A lone tyrosine stands out among the target residues at this site, on a largely helical surface it shares with histidines, acidic side chains and small nonpolar ones. The target is a HEAT repeat protein from Catenibacillus scindens, and the binder is a 69-residue minibinder that meets it with two helices.

Target sequence: MSKLDKVQKVVHKGKVHELVKLTQDKEEEIRMAAVSGLGEVGGDDGFNALIALLESEDEEIKIAAVKALAIVNNDHAETHLRYLMEHDSNPKIQEAIRKSLSILSKSSH

Starting binder: NGNDDEEEENREYIRFLERIRRHLARFYREEYERMRREGASEEEIRDHLRGMVSAMGFLRRLLAEARAQ

This is the structural model for those sequences.
Amino acid sequence: MSKLDKVQKVVHKGKVHELVKLTQDKEEEIRMAAVSGLGEVGGDDGFNALIALLESEDEEIKIAAVKALAIVNNDHAETHLRYLMEHDSNPKIQEAIRKSLSILSKSSH
Amino acid sequence: NGNDDEEEENREYIRFLERIRRHLARFYREEYERMRREGASEEEIRDHLRGMVSAMGFLRRLLAEARAQ
């Protein structure tokens, strides 16, 4: 069984703490799958994990967390993304935020 | 050996979590002070920063688990 298959099993079982560990894996593919998996699991813990990851010093993790927040079913995702956009001047981060906010606005509740 | 690698990976994970927690805590304090200077009520501040407080509590739990390994 591949390591990516293991990540998907962790997602299906909803094991958020294990997914956060996997965001620090040596392999980029595994890290990105873990961050995306936090969005798929969702819930309070998935959302909290993604909010925490917005403070990562790793640009790729931040971008992935921003993207994952667009698919999390949590009313507060837009508020946090706008907050980060005001405080992170990195153009790549800002572009990712704009795309995620666009997705969230089209999904309107 | 394999055991040393696992312990090193866990220490790196703990350092990662500690760094994230420090960044969130600093960000929380800076925003709290800004909102206070702008005249926001404690209720307004609490509502605005609720997600950060929740994420900091979550990080506390992750750190406790990792340190128990």

All structures and binding effects here are computed predictions, with no experimental measurement behind them. Each variant makes one swap in the working design, the best so far, and is compared with it.

Y13→Q, on the binder's first helix, ranks far worse. The tyrosine rests against target V20 and K21, whereas glutamine only grazes them and Q24. Contacts made by binder L24 and E65 also disappear. A broad ring probably covers the valine and the lysine's hydrocarbon stem better than a slim amide can.

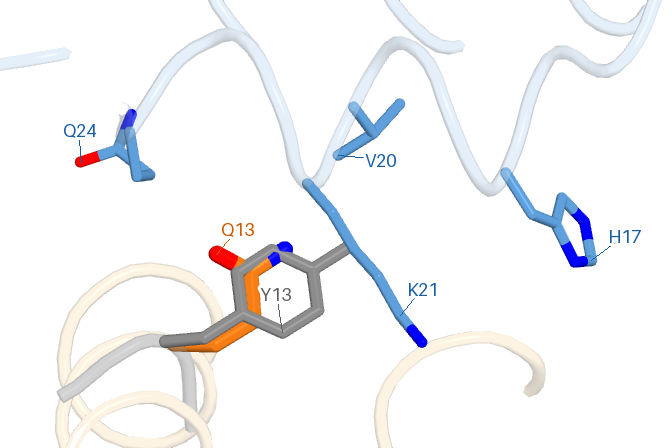
Y13→Q near target H17, V20, K21 and Q24, with the old side chain gray, the new one orange and target residues blue. Throughout, dashed lines are the polar contacts of just the one model drawn; a bond that most other predictions lack is treated as absent in the text.

R19→M, on the same helix, is predicted to be neutral. Methionine keeps arginine's contact with target E57 but cannot form its salt bridge, suggesting that this charge pair adds little. The working design keeps R19.

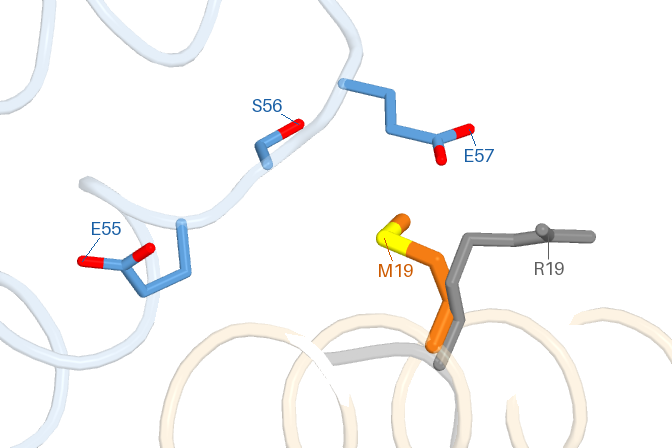
R19→M beside target E55, S56 and E57.

F58→W, on the second helix, brings a large predicted loss. Phenylalanine nestles among target V16, H17, V20, D45, N48 and A49, while tryptophan retains only N48. The salt bridge from binder R61 to target D45 also breaks. The larger ring seems too bulky for this spot.

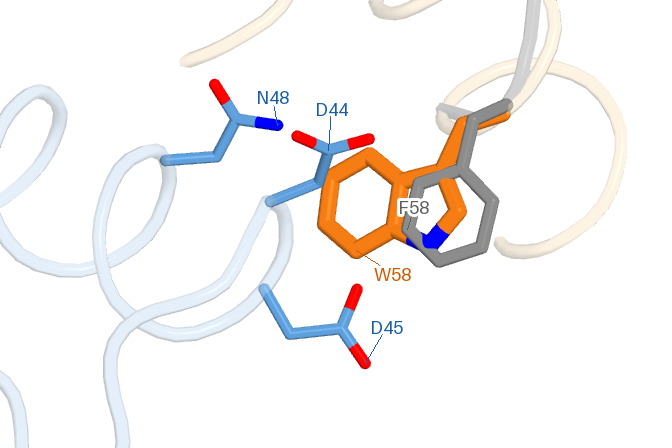
F58→W with target D44, D45 and N48, the old binder overlaid on the new pose.

With F58→L, predicted affinity is lower. Leucine reaches only target N48 and A49, and binder S54 loses its hydrogen bond to N48. Since both a larger and a smaller side chain do worse, the fit appears to depend on phenylalanine's size and flat shape.

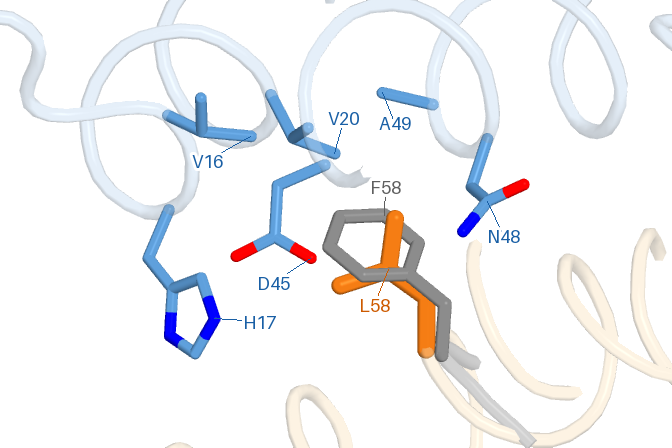
F58→L among target V16, H17, V20, D45, N48 and A49.

L24→H, on the first helix, is predicted to be deleterious. Both residues touch target A52 and E55, so the contacts do not explain the loss. A polar ring may be a poorer neighbor for the alanine's methyl group.

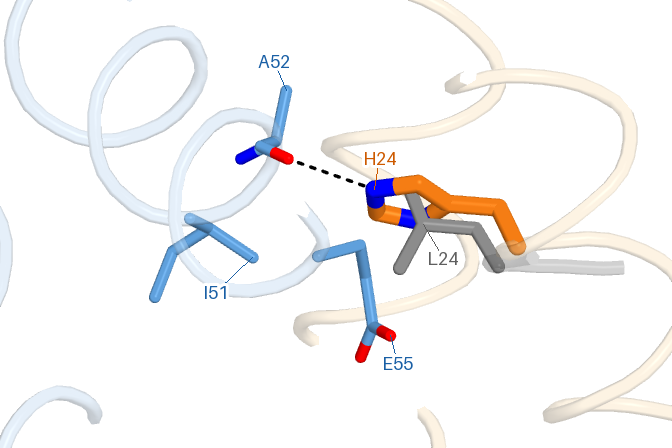
L24→H next to target I51, A52 and E55.

F16→R, also on the first helix, ranks about the same. Phenylalanine lies against target Q24 and L53; arginine gives up that packing and hydrogen-bonds to Q24, while binder H48 picks up target T79. The polar bond plausibly makes up for the ring, but without a gain F16 stays.

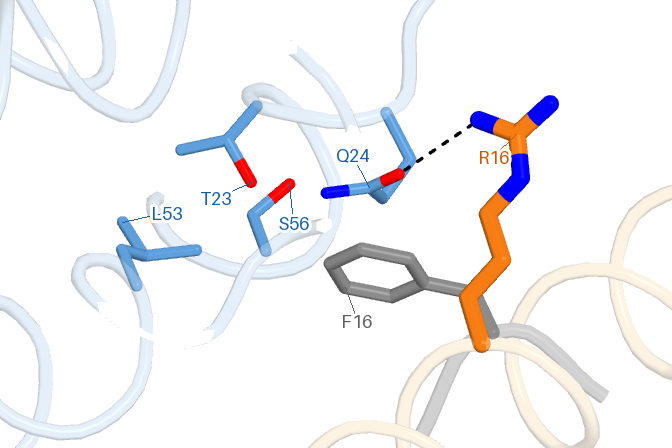
F16→R with target T23, Q24, L53 and S56.

Y13→F ranks lower. The ring still meets target V20 and K21, although binder L24 slips away from target A52. Removing the hydroxyl is the only chemical change, yet no hydrogen bond to the target accounts for its apparent value.

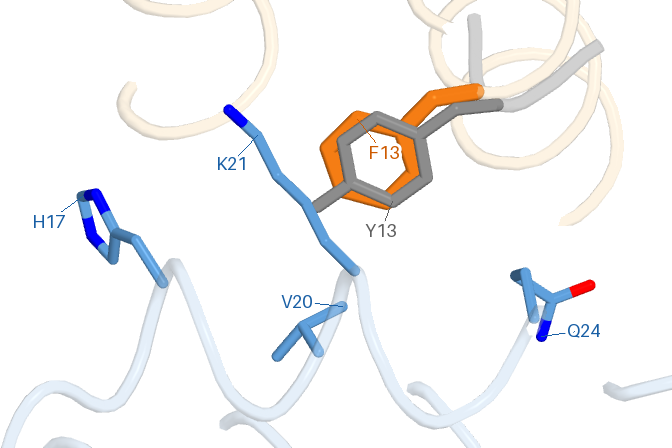
Y13→F near target H17, V20, K21 and Q24.

L59→I, on the second helix, leaves predicted affinity essentially unchanged. Isoleucine makes firmer contact with target A52, which leucine only brushes. Closer contact evidently need not improve a design, and L59 remains.

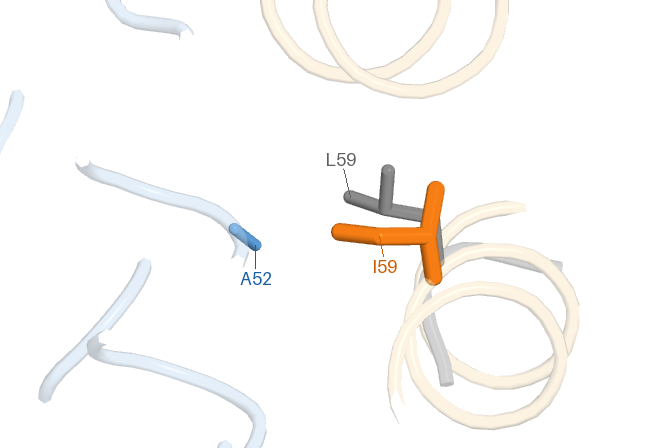
L59→I beside target A52.

F16→M gives a predicted loss. Methionine keeps target Q24 but not L53, and binder I20 loses target S56, though binder H48 gains T79. Arginine gave up L53 without penalty, so the likely trouble is that methionine offers neither a ring nor a hydrogen bond in its place.

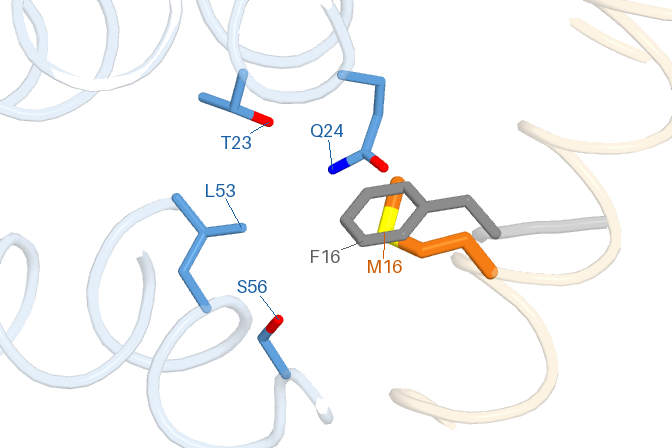
F16→M with target T23, Q24, L53 and S56.

H23→R, on the first helix, is predicted to be beneficial. Histidine leans against target E55 and E57. Arginine concentrates on E55, lying along it, forming a salt bridge with its carboxylate and donating a hydrogen bond to its backbone. This grip apparently outweighs a close approach to the positive charge of target K62. Elsewhere, binder H48 gains target T79 and binder L24 loses A52. The working design now carries R23.

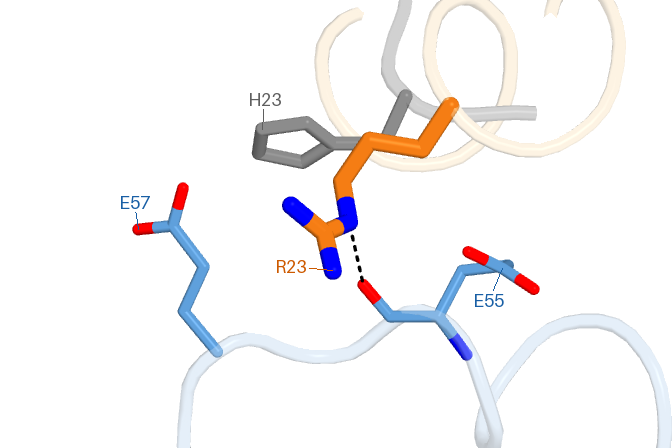
H23→R next to target E55 and E57.

I20→M, one turn earlier on that helix, ranks worse. Isoleucine touches target A52, E55 and S56, while methionine keeps A52 and shifts toward L53. The salt bridge from binder R23 to target E55 is lost too, so the compact, branched isoleucine may help keep that pair aligned.

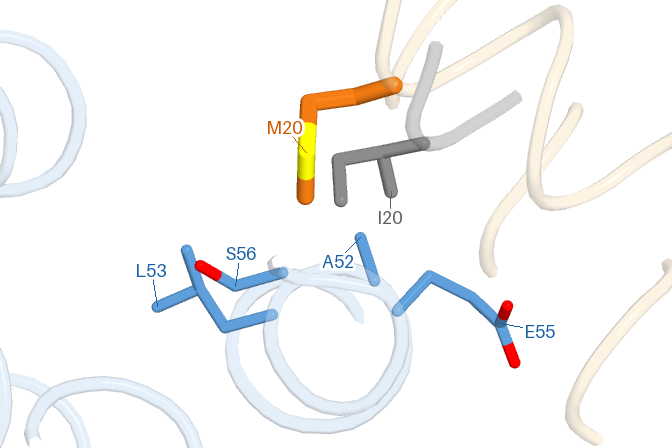
I20→M among target A52, L53, E55 and S56.

Predicted affinity is lower with F16→L. Leucine holds target Q24 but misses L53, binder I20 lets go of target E55 and S56, and binder H48 loses T79. As with methionine, a nonpolar chain seems an inadequate stand-in for the ring.

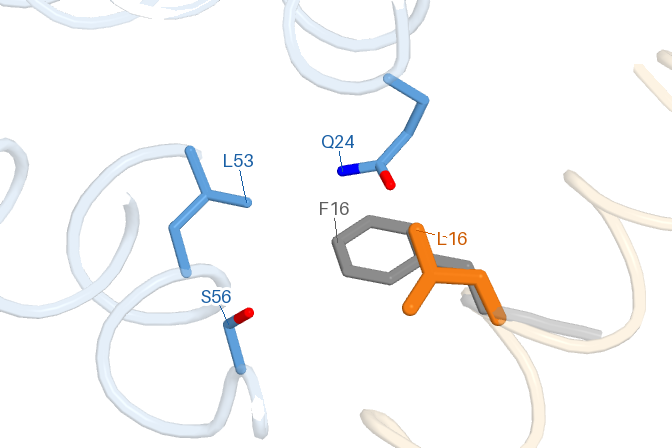
F16→L with target Q24, L53 and S56.

H48→F, on the second helix, produces a large predicted gain. Histidine touches target T79, yet phenylalanine has no lasting contact with the target at all. The new contacts come from the first helix, where binder Y13 reaches target Q24, F27 reaches T79 and Y28 reaches H80. Meanwhile binder E31 stops packing against target Y83, and binder A55 leaves N48 and I51. The benefit is therefore probably indirect: a nonpolar ring may settle the binder's helices against each other and change how they meet the target. F48 joins R23 in the working design.

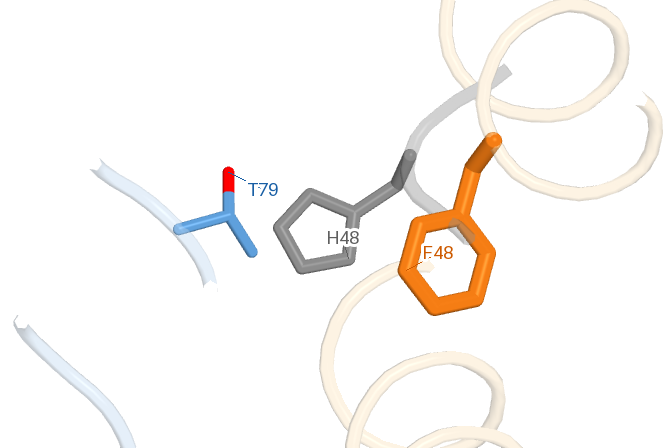
H48→F near target T79.

E9→R, early in the first helix, is predicted to be neutral. Either side chain only skims target K26, and a new contact between binder E30 and target Y83 brings no clear benefit. Charge seems to matter little this far out, and E9 is kept.

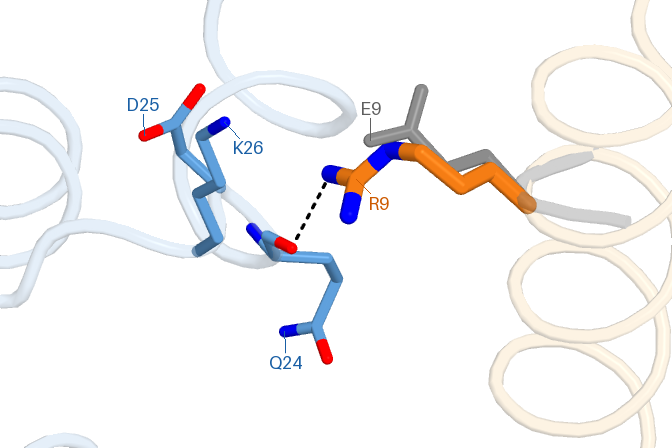
E9→R near target Q24, D25 and K26.

L59→F ranks lower. Like isoleucine, phenylalanine presses more closely on target A52 than leucine does. That contact does not explain the loss, though the larger ring may crowd its surroundings.

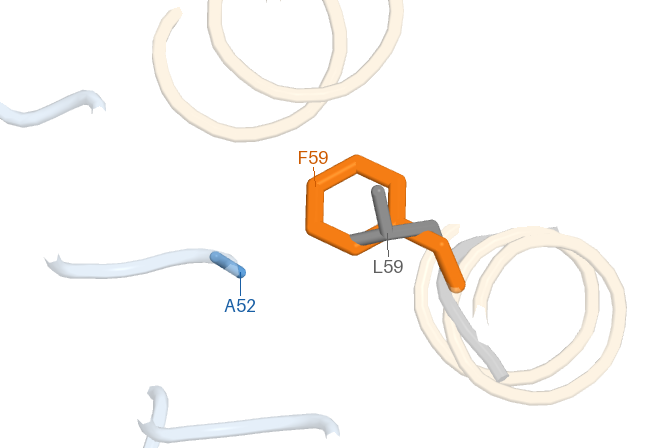
L59→F beside target A52.

L24→M makes no clear difference to predicted affinity. Leucine here touches target E55, and methionine adds I51 and A52, while binder F27 loses target T79. These changes may offset each other. Together with the histidine result, this suggests that the position prefers a nonpolar chain, and L24 stays.

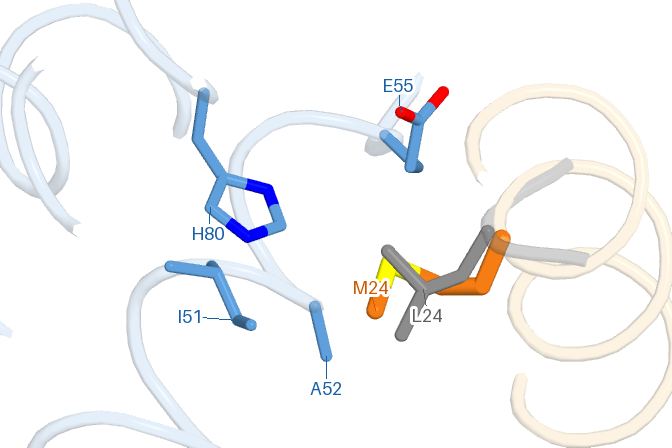
L24→M among target I51, A52, E55 and H80.

The best design overall combines H23→R and H48→F. It ranks far better than the starting binder, and its interface is predicted with confidence.

Final binder: NGNDDEEEENREYIRFLERIRRRLARFYREEYERMRREGASEEEIRDFLRGMVSAMGFLRRLLAEARAQ

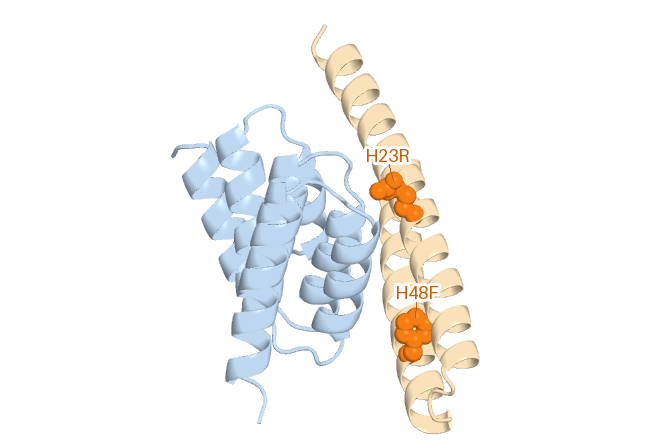
The whole final complex, with the target pale blue, the binder pale orange and side chains that differ from the start as orange spheres.

For this target, the predictions favor aromatic rings of particular shapes: phenylalanine at binder position 58, against target V16, D45, N48 and A49, and tyrosine at 13, across target V20, K21 and Q24. Target E55 is best served by arginine at binder position 23, flanked by isoleucine at 20 and leucine or methionine at 24. Binder position 16 accepts phenylalanine or a hydrogen-bonding arginine opposite target Q24. Phenylalanine is strongly favored over histidine at binder position 48, apparently for its effect on the rest of the interface.

The model also places binder F27 and Y28 against the target helix bearing T79, H80 and Y83, with hydrogen bonds from binder E30, D47, S54 and E65 to target Y83, H76, N48 and H17, respectively. None of those binder positions is varied, so their individual worth is unknown.

The predictions argue against tryptophan or leucine at binder position 58, glutamine or phenylalanine at 13, methionine or leucine at 16, methionine at 20, histidine at 24 and phenylalanine at 59. The charge swaps at 9 and 19 matter little, and an added contact is not, by itself, a reason to expect tighter binding.